Researcher: The site we are discussing offers a binder few easy handles. It lies on a bacterial RidA family protein and mixes small nonpolar side chains and prolines with amides and charges of both signs. A binder has to cover the greasy patches closely without stranding its own polar groups. The starting point is a helical minibinder of 94 residues.

Target, RidA family protein: MLDPKSVPLSPAIAAGDFLFLSGQIAFGPDGAMAGDDIASQTHQVFRNIQAVLATHGATLENVVNATVYLTDPEDFAAFNTVYADYFPGTPPARTTVIAGLLAGARVELTVIARQSSKDTASGPGM

Starting binder: SLKPGEKINREEARKKFIELLKRVEEMQKNGATDEEVQEVAREFYDTIEAAGNPGFYMARMVLEEFLSNGIKAEVEIVLEIFKDDLEDFIKSLQ

Folding the sequences together gives this model.
């Protein structure tokens, strides 16, 4: 596994109100692929996305666009079952395609989030 | 608490991660300030650095971002991220 600092990418880049995340595959925090099945990998992908979003003060509720890469069309239904748990309200716009992926990944997911200081306008007492 | 430049082995790292996990769980129950969560982030980062395990690179990268940006997300979300990583590390070091 290559050291992420040696790969020419940023985990996220802010541009205007938008935060663009690099695609995430199911590497856990110890650098190992989380399981061999689509459900385990999808959970880990979301954990990775949430961690990157949080370093910029964002959550999955800020996500407006998702691009999904699956290696196996037979994974589509199980992927969607897990995916839906992470977007219980209105889900973001989405594209899903079949592609070859690196490092034994079954899924790769990238998101675009929108941040605004007005996102906190619903705070208590105001 | 780790001294600057200190190196620790696998068993020592696992023990420190267990101590951190218990602290995170207490903070989840009792609440925590941004400053307290930042202290955990620092200790977590220092433990990863002392362990010297290149396989921890994902958590190291995320912790560097938290330390650089401060705690901007809700404390509950950040603590859940820390808890999940700590559980994975403890399991991986069994």
């Amino acid at each position: 596994m290559l050291d992420p600092k040696s790969v020419p990418l940023s985990p996220a880049i802010a541009a205007g109100d938008f935060l663009f995340l690099s695609g995430q595959i199911a590497f856990g925090p110890d650098g190992a692929m989380a399981g061999d099945d689509i459900a385990s990998q999808t959970h880990q992908v979301f954990r990775n996305i949430q961690a990157v979003l949080a370093t910029h003060g964002a959550t999955l509720e800020n996500v407006v666009n998702a691009t999904v890469y699956l290696t196996d069309p037979e994974d589509f239904a199980a992927f969607n079952t897990v995916y839906a748990d992470y977007f219980p309200g209105t889900p973001p716009a989405r594209t899903t395609v079949i592609a070859g992926l690196l490092a034994g990944a079954r899924v790769e997911l990238t998101v675009i989030a929108r941040q605004s200081s007005k996102d906190t306008a619903s705070g208590p007492g105001m | 608490s780790l001294k600057p430049g200190e190196k620790i082995n696998r068993e020592e790292a696992r023990k420190k991660f267990i101590e951190l996990l218990k602290r995170v769980e207490e903070m989840q129950k009792n609440g925590a300030t941004d400053e307290e969560v930042q202290e955990v982030a620092r200790e977590f980062y220092d433990t990863i650095e002392a362990a010297g395990n290149p396989g921890f690179y994902m958590a190291r990268m995320v912790l560097e971002e938290f330390l650089s940006n401060g705690i901007k997300a809700e404390v509950e979300i950040v603590l859940e991220i820390f808890k999940d990583d700590l559980e994975d590390f403890i399991k991986s070091l069994q």

Every structure and every outcome here is computed by a prediction model; none is measured at the bench. How does the starting binder sit on the target?

Modeller: Mostly through its helices 3 and 4. On helix 3, binder Met58 and Ala59 lie against target Pro29, Val62 against Ala51, and Phe66 against Ala54 and Thr55. Asn69 hydrogen-bonds through its side chain to the backbone of Thr55. On helix 4, Ile81 covers Ala51, while Asp88 touches Pro29 and forms a salt bridge with Arg47. In the loop before helix 3, Gly55 pairs backbone to backbone with Gly31.

Researcher: The first round is E65Q/D85F. Glu65 is on helix 3 against target Thr55, and Asp85 is on helix 4 against Pro29. What happens when both acids go?

Modeller: The modelled interface improves, so both substitutions enter the parent sequence. Gln65 keeps Thr55 and adds Pro11; Phe85 keeps Pro29 and adds Ala51. Met58 also reaches Asn48, while Asp88 loses its salt bridge with Arg47. A likely reason is that an uncharged amide and a large aromatic ring suit these mostly nonpolar neighbours better than two carboxylates, though the round can't divide the credit.

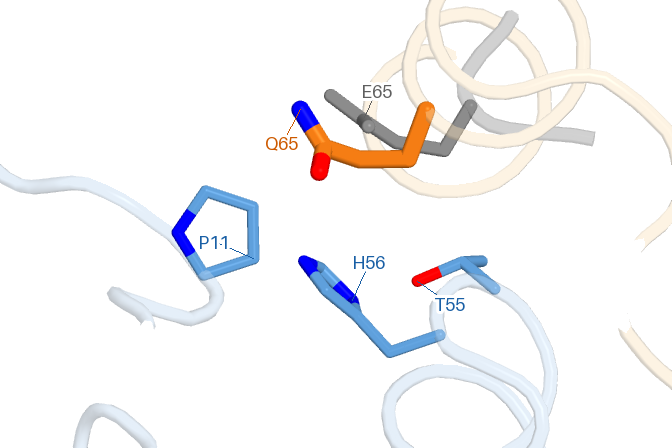
Close-up of E65Q near target residues Pro11, Thr55 and His56, with the old side chain in gray, the new one in orange and the target in blue. Each close-up shows one of several predicted models, with close polar atoms joined by dashes; some don't hold up in repeat predictions, and the text doesn't count them.

Researcher: Next comes M58V/E64D/A73D. Met58 touches Pro29 and Asn48, Glu64 has no steady contact, and Ala73, in the loop after helix 3, rests on Ala54. How does the trio fare?

Modeller: The modelled interface deteriorates badly, and the parent sequence stays as it is. The model gives no trustworthy placement for the variant, so there are no new contacts to read. One suspect is Asp73, which would bring a charge to a spot where a small methyl group meets Ala54. The shorter Val58 may matter too; the three can't be separated.

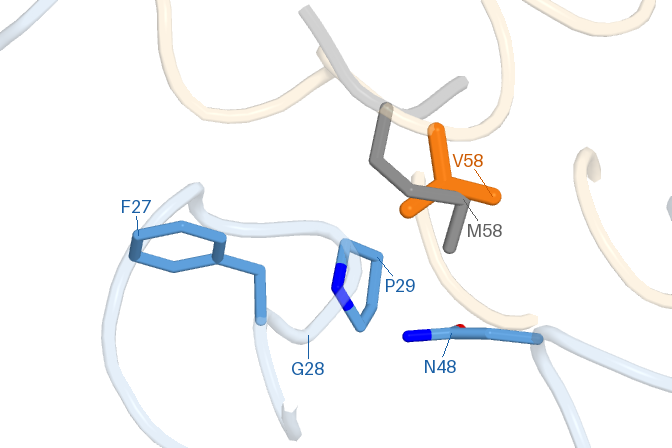
Close-up of M58V near target residues Phe27, Gly28, Pro29 and Asn48.

Researcher: F66Y/I81V looks gentler. Phe66 lies on Ala54 and Thr55, and Ile81 on Ala51. One substitution adds a hydroxyl, the other removes a carbon. What do the predictions say?

Modeller: The modelled interface deteriorates by a wide margin, and neither substitution is kept. The binding pose is no longer predicted with confidence. Tyr66 would carry a polar group into a contact that was purely hydrocarbon on the binder's side, which may be the larger disturbance, but Val81 changes in the same round and could share the blame.

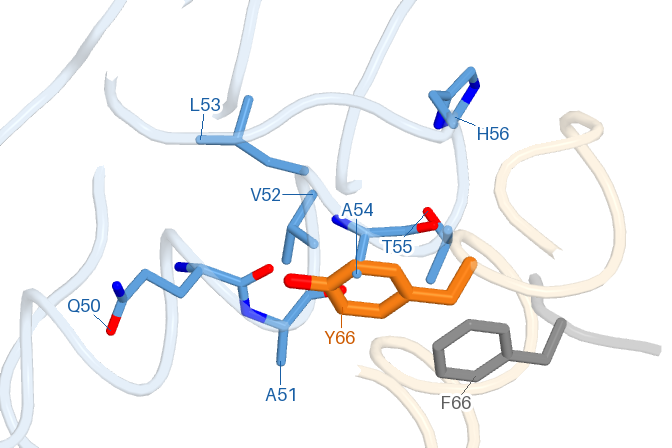
Close-up of F66Y, with the variant laid onto the earlier design's pose, near target residues Gln50, Ala51, Val52, Leu53, Ala54, Thr55 and His56.

Researcher: Then F56L/Y57F/N69Q. Phe56, in the loop, touches Asp30. Tyr57, at the start of helix 3, covers Pro4 and Phe27. Asn69 holds the backbone of Thr55. Does the interface tolerate these near relatives?

Modeller: It deteriorates in the model, plainly though not drastically, and the parent sequence stands. Leu56 still touches Asp30. Phe57, however, leaves Pro4 and Phe27 and only grazes Asp3 and Lys5, while Gln69 finds no steady partner. The longer Gln side chain probably doesn't fit the place of Asn, but the lost Tyr57 contacts may count as much.

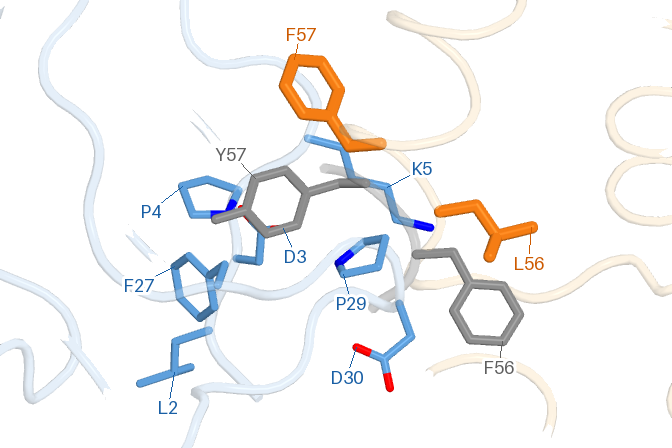
Close-up of Y57F and F56L near target residues Leu2, Asp3, Pro4, Lys5, Phe27, Pro29 and Asp30.

Researcher: F44L is a single substitution on helix 2, where Phe44 has no steady contact with the target. Can it matter at all?

Modeller: Yes: the modelled interface improves, and Leu44 joins the parent sequence. The contacts don't explain why. Leu44 touches the target no more than Phe44 did. Elsewhere, binder Asp88 now lies against target Asp30, a pairing of like charges, and Phe89 lets go of that same residue. An effect within the binder is possible, but nothing here demonstrates it.

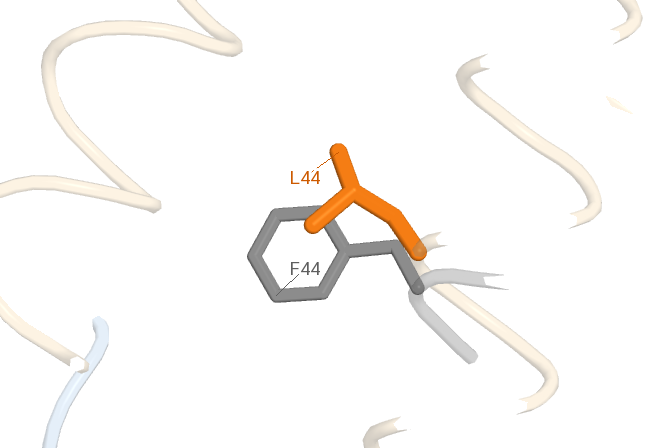
Close-up of F44L, where no target residue is close enough to be drawn.

Researcher: Another single one, F89Q. Phe89 is on helix 4 and packs against Pro29. What does an amide do there?

Modeller: The modelled interface deteriorates sharply, and Phe89 stays. Gln89 does gain something, a side-chain hydrogen bond to the backbone of Pro29, but the aromatic packing is gone and Asp88 loses Asp30. The hydrogen bond apparently doesn't repay the cost of putting a polar side chain where a nonpolar one sat.

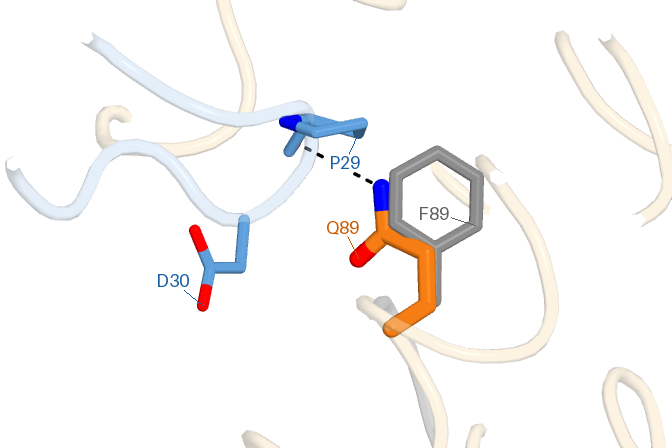
Close-up of F89Q near target residues Pro29 and Asp30.

Researcher: Three at once on helix 3: M61N/Q65Y/F66L. Met61 covers Pro11, Gln65 touches Thr55, and Phe66 covers Ala54 and Thr55. Where does that lead?

Modeller: To a modelled interface that deteriorates severely; the parent sequence is unchanged. The model doesn't commit to a pose, so the new side chains have no contacts worth quoting. Asn61 would offer Pro11 a polar amide instead of a flexible nonpolar chain, and Leu66 would give up a ring. Either could hurt, and the bulkier Tyr65 can't be cleared.

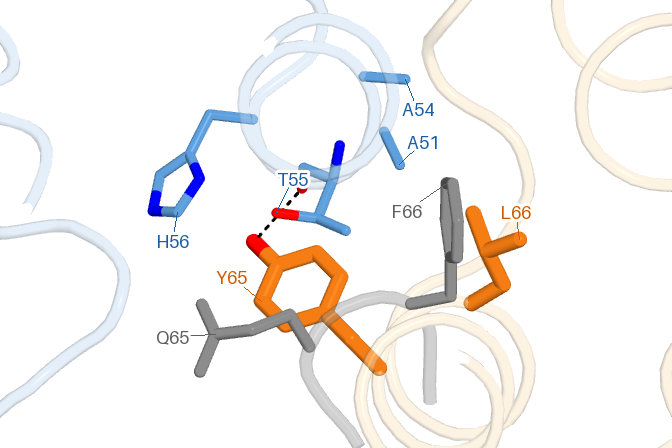
Close-up of Q65Y and F66L near target residues Ala51, Ala54, Thr55 and His56.

Researcher: F66M/D88R next. The second substitution reverses a charge: Asp88 sits on Pro29 and close to the like-charged Asp30. Does Arg88 relieve that, with Met66 alongside?

Modeller: The modelled interface deteriorates, so neither is adopted. Arg88 does form a salt bridge with Asp30 and a hydrogen bond with Gln44, but it also comes near target Arg47, which carries the same charge. Met66 keeps Thr55 and loses Ala54. Perhaps the slimmer contact at 66 and the new repulsion outweigh the salt bridge, although the round can't apportion the loss.

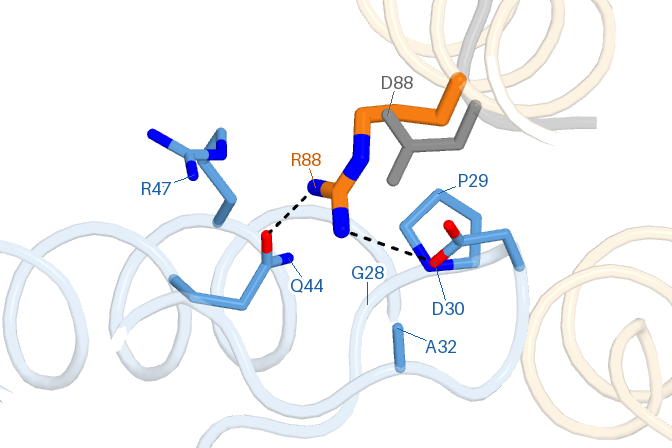
Close-up of D88R near target residues Gly28, Pro29, Asp30, Ala32, Gln44 and Arg47.

Researcher: A59L/I81V/S92H touches three places: Ala59 against Pro29, Ile81 against Ala51, and Ser92, near the end of helix 4, against Asp30. What comes of it?

Modeller: The modelled interface deteriorates heavily, and all three are dropped. No reliable pose emerges. Leu59 and His92 are both larger than what they replace, so crowding is a reasonable guess. I81V now sits in two failing combinations, yet it has never been seen alone, so its own effect stays open.

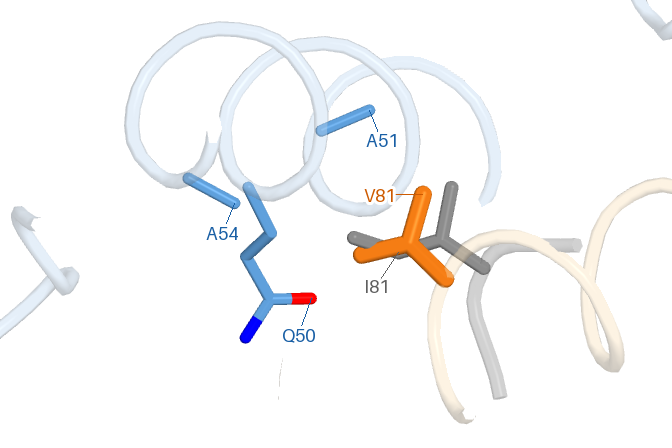
Close-up of I81V near target residues Gln50, Ala51 and Ala54.

Researcher: F66I isolates position 66. It swaps the ring for a branched aliphatic chain. What is the verdict?

Modeller: A large loss: the modelled interface deteriorates far below the parent sequence, which keeps Phe66. Ile66 holds Thr55 but no longer Ala54, and Asn69 loses its hydrogen bond to the Thr55 backbone. New contacts from Lys72 to Thr55 and from Phe89 to Asp30 don't compensate. The simplest inference is that Ile is too small to replace the ring's coverage.

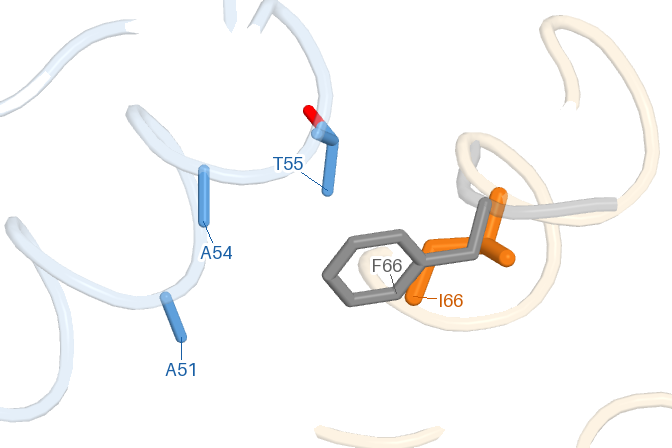
Close-up of F66I near target residues Ala51, Ala54 and Thr55.

Researcher: Now A59S/I81E/F85M. Ala59 and Phe85 both lie on Pro29, and Ile81 on Ala51. How do a hydroxyl, a carboxylate and a flexible thioether do?

Modeller: The modelled interface deteriorates, though less than in the harshest rounds, and the parent sequence stays. Contacts are not scarce. Ser59 hydrogen-bonds to the backbone of Pro29, Glu81 still lies on Ala51, and Met85 still covers Pro29. Met61 gains Leu9, while Gln65 gains Pro11 and a hydrogen bond to the backbone of Ala12. A charged Glu81 against nonpolar Ala51 is a plausible weak point, not a proven one.

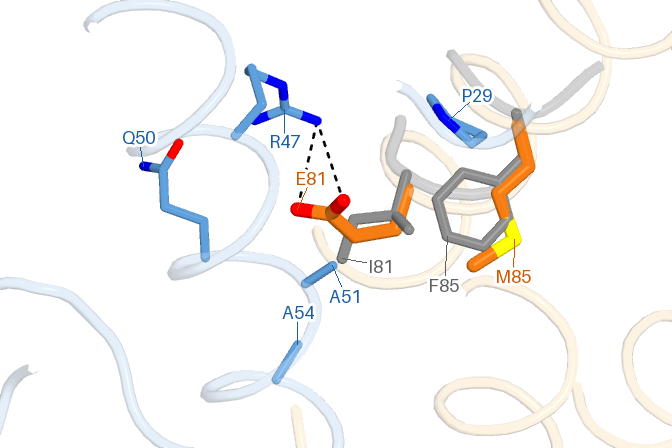
Close-up of I81E and F85M near target residues Pro29, Arg47, Gln50, Ala51 and Ala54.

Researcher: Q65D/E74D/S92Y follows. Gln65 touches Thr55, Glu74 in the loop just grazes Pro124, and Ser92 touches Asp30. What changes?

Modeller: The modelled interface deteriorates greatly, and nothing is carried over. The complex isn't placed confidently, so its contacts can't be judged. Asp65 is both shorter than Gln and charged, which may suit Thr55 and its surroundings poorly; Tyr92 is far bulkier than Ser. The round doesn't tell these apart.

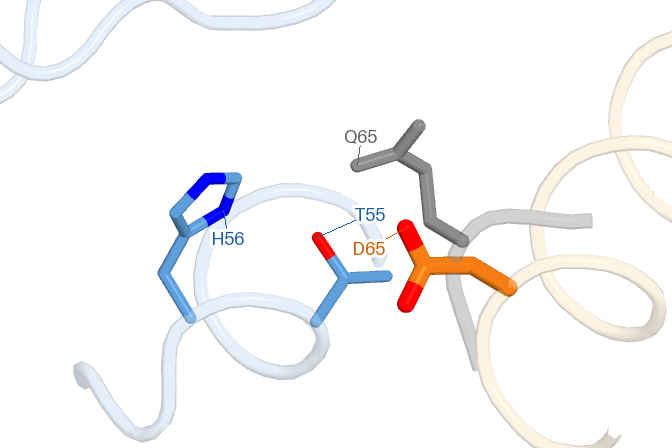
Close-up of Q65D near target residues Thr55 and His56.

Researcher: E74F/I81T pairs that same loop position with Ile81 on Ala51. Does a ring at 74 find anything to hold?

Modeller: No steady contact, and the modelled interface deteriorates strongly, so the parent sequence remains. Thr81 still touches Ala51, but it is smaller and more polar than Ile, which probably weakens the packing. An exposed Phe74 could also do harm, so the blame remains shared.

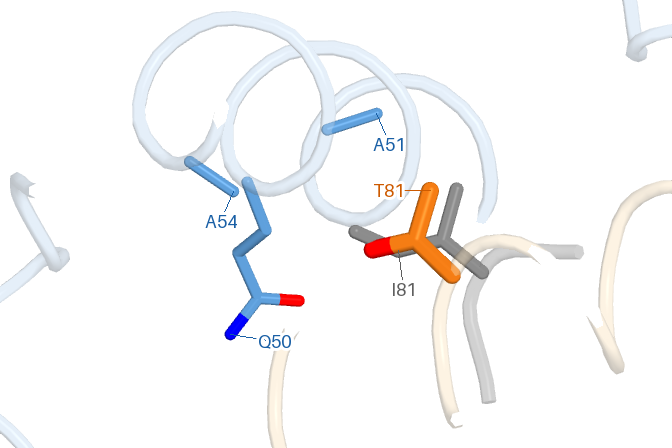
Close-up of I81T near target residues Gln50, Ala51 and Ala54.

Researcher: V62D/E74L places an acid on helix 3, where Val62 meets Ala51, and a leucine in the loop. What is the result?

Modeller: The modelled interface deteriorates profoundly, and both are rejected. The model settles on no dependable arrangement. Asp62 would set a charge against a nonpolar methyl group, the likelier culprit on chemical grounds, though Leu74 is never tested apart from it.

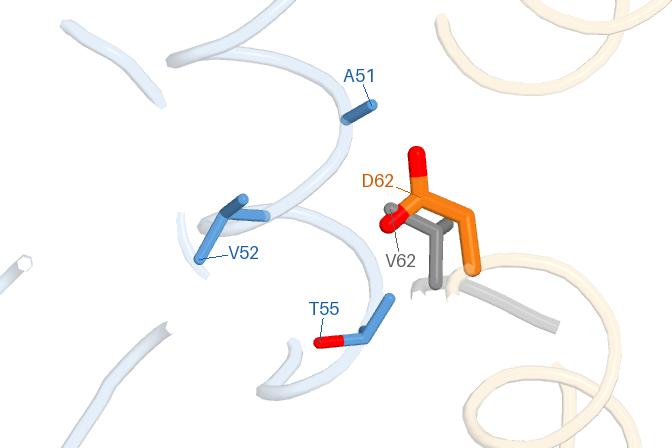
Close-up of V62D near target residues Ala51, Val52 and Thr55.

Researcher: F56V/D88Q trims the ring on Asp30 and neutralizes Asp88, which sits near that same acid. Is removing the like charge enough?

Modeller: Not in this pairing: the modelled interface deteriorates, and the parent sequence holds. Val56 keeps Asp30. Gln88 keeps Pro29, gains a hydrogen bond with Gln44 and gives up Asp30, which Phe89 picks up. Val covers less than Phe, and that may contribute, but the contact changes alone don't settle the matter.

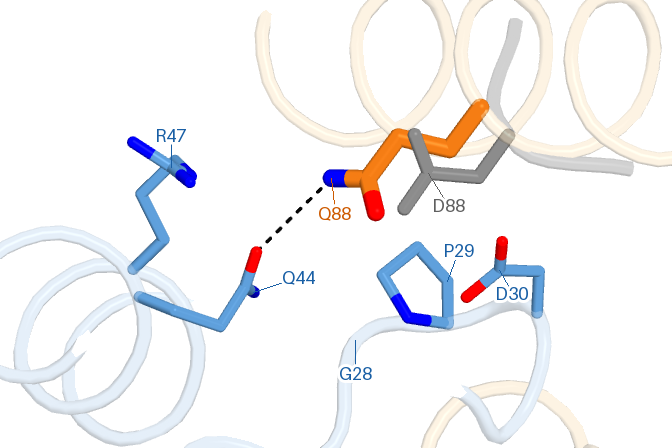
Close-up of D88Q near target residues Gly28, Pro29, Asp30, Gln44 and Arg47.

Researcher: G55L/N69H/D88L alters the Gly55 that pairs with Gly31, the Asn69 that holds Thr55, and Asp88 once more. Do those contacts survive?

Modeller: They survive, and yet the modelled interface deteriorates by a large measure; the parent sequence is kept. Leu55 retains the backbone pairing, His69 still hydrogen-bonds to the Thr55 backbone and adds His56, and Leu88 stays on Pro29 and Asp30. The contacts offer no explanation, and the three substitutions can't be told apart.

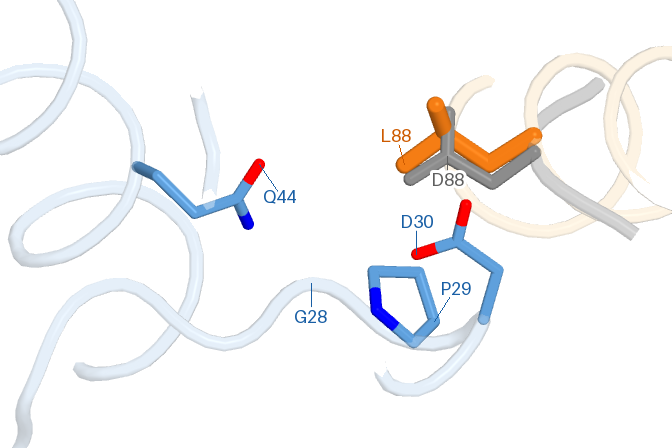
Close-up of D88L near target residues Gly28, Pro29, Asp30 and Gln44.

Researcher: M58F/E80D/F89L moves an aromatic ring onto position 58 and takes one away from 89. Met58 and Phe89 both lie on Pro29, and Glu80 has no steady contact. Where does the balance fall?

Modeller: The modelled interface improves, and all three substitutions enter the parent sequence. Phe58 leaves Pro29 for Asn48 and Val52. Leu89 only skims Pro29 and Asp30, Asp80 touches nothing steadily, and Asp88 moves off Asp30, away from the like charge. The broad nonpolar ring at 58 may be what helps, but the gain belongs to the trio.

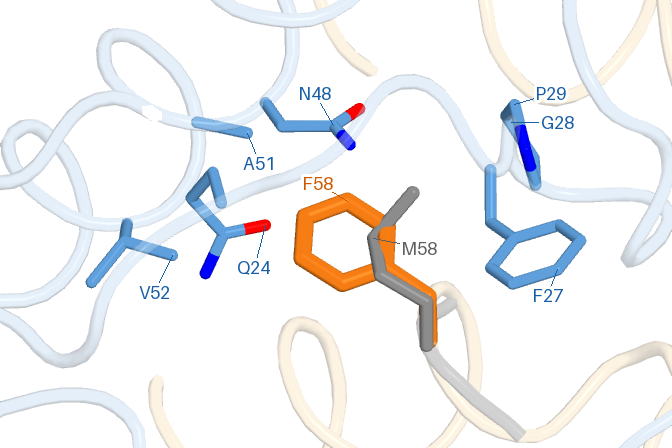
Close-up of M58F near target residues Gln24, Phe27, Gly28, Pro29, Asn48, Ala51 and Val52.

Researcher: F58L/A59W/A73L enlarges two alanines and trims the new ring. Ala59 lies on Pro29 and Ala73 on Ala54. Does more surface mean a better fit?

Modeller: Not here: the modelled interface deteriorates drastically, and the parent sequence is retained. Trp59 adds Ala51, and Leu73 adds Gly57 and Thr59. Against that, Leu58 loses Val52, Lys72 loses His56 and Phe85 loses Ala51. Bulky side chains in place of small ones may disturb their neighbours, though no single substitution can be charged with it.

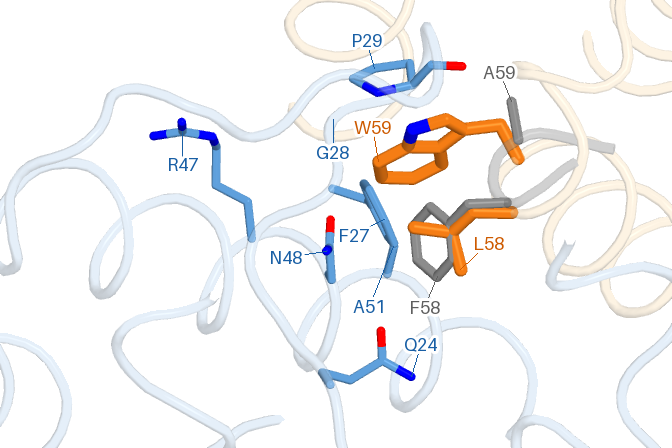
Close-up of F58L and A59W near target residues Gln24, Phe27, Gly28, Pro29, Arg47, Asn48 and Ala51.

Researcher: So which sequence stands at the end, and what sets it apart from the start?

Modeller: The best design carries E65Q/D85F, F44L and M58F/E80D/F89L. Its modelled interface improves greatly on the starting one, and its pose is predicted with confidence.

Final binder: SLKPGEKINREEARKKFIELLKRVEEMQKNGATDEEVQEVARELYDTIEAAGNPGFYFARMVLEQFLSNGIKAEVEIVLDIFKDFLEDLIKSLQ

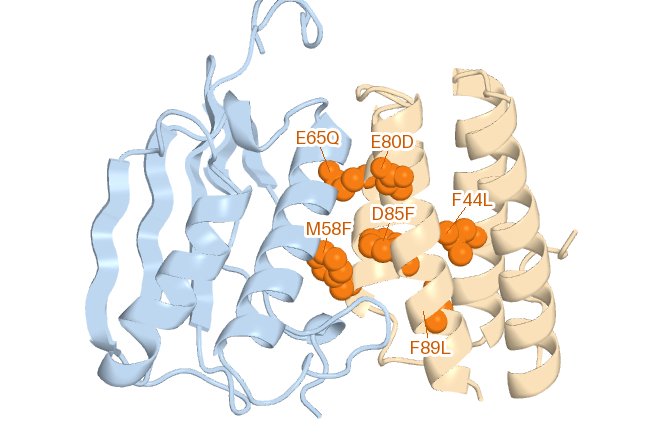
The whole final complex, with the target in pale blue, the binder in pale orange, and the side chains that differ from the start shown as orange spheres.

Researcher: What, then, does this target want from a binder?

Modeller: The predictions favor a nonpolar core on helices 3 and 4, with a few precise polar contacts around it. The firmest lesson is Phe66 on Ala54 and Thr55: Ile fails there alone, and Tyr, Leu and Met fail in company. Position 89 shouldn't take Gln, which fails alone; Phe serves well, and Leu is accepted within an improving trio.

The rest is more tentative, because the substitutions come together. Phe58 on Asn48 and Val52, and Phe85 on Pro29 and Ala51, both arrive in improving rounds. Ile81 and Val62 cover Ala51, and no round that replaces either one improves, including those bringing acids to these positions. Ala59 and Ala73 seem best left small. Met61 suits Pro11, and Tyr57 suits Pro4.

Among polar positions, the predictions favor Asn69 for the Thr55 backbone and uncharged Gln65 beside Thr55. Asp88 is harder to read: Arg, Gln and Leu all appear in losing combinations, even when they gain contacts or remove a like charge. That is the broader caution: a new hydrogen bond, salt bridge or larger contact doesn't by itself make a better predicted interface, and F44L shows that a gain can come without any visible contact.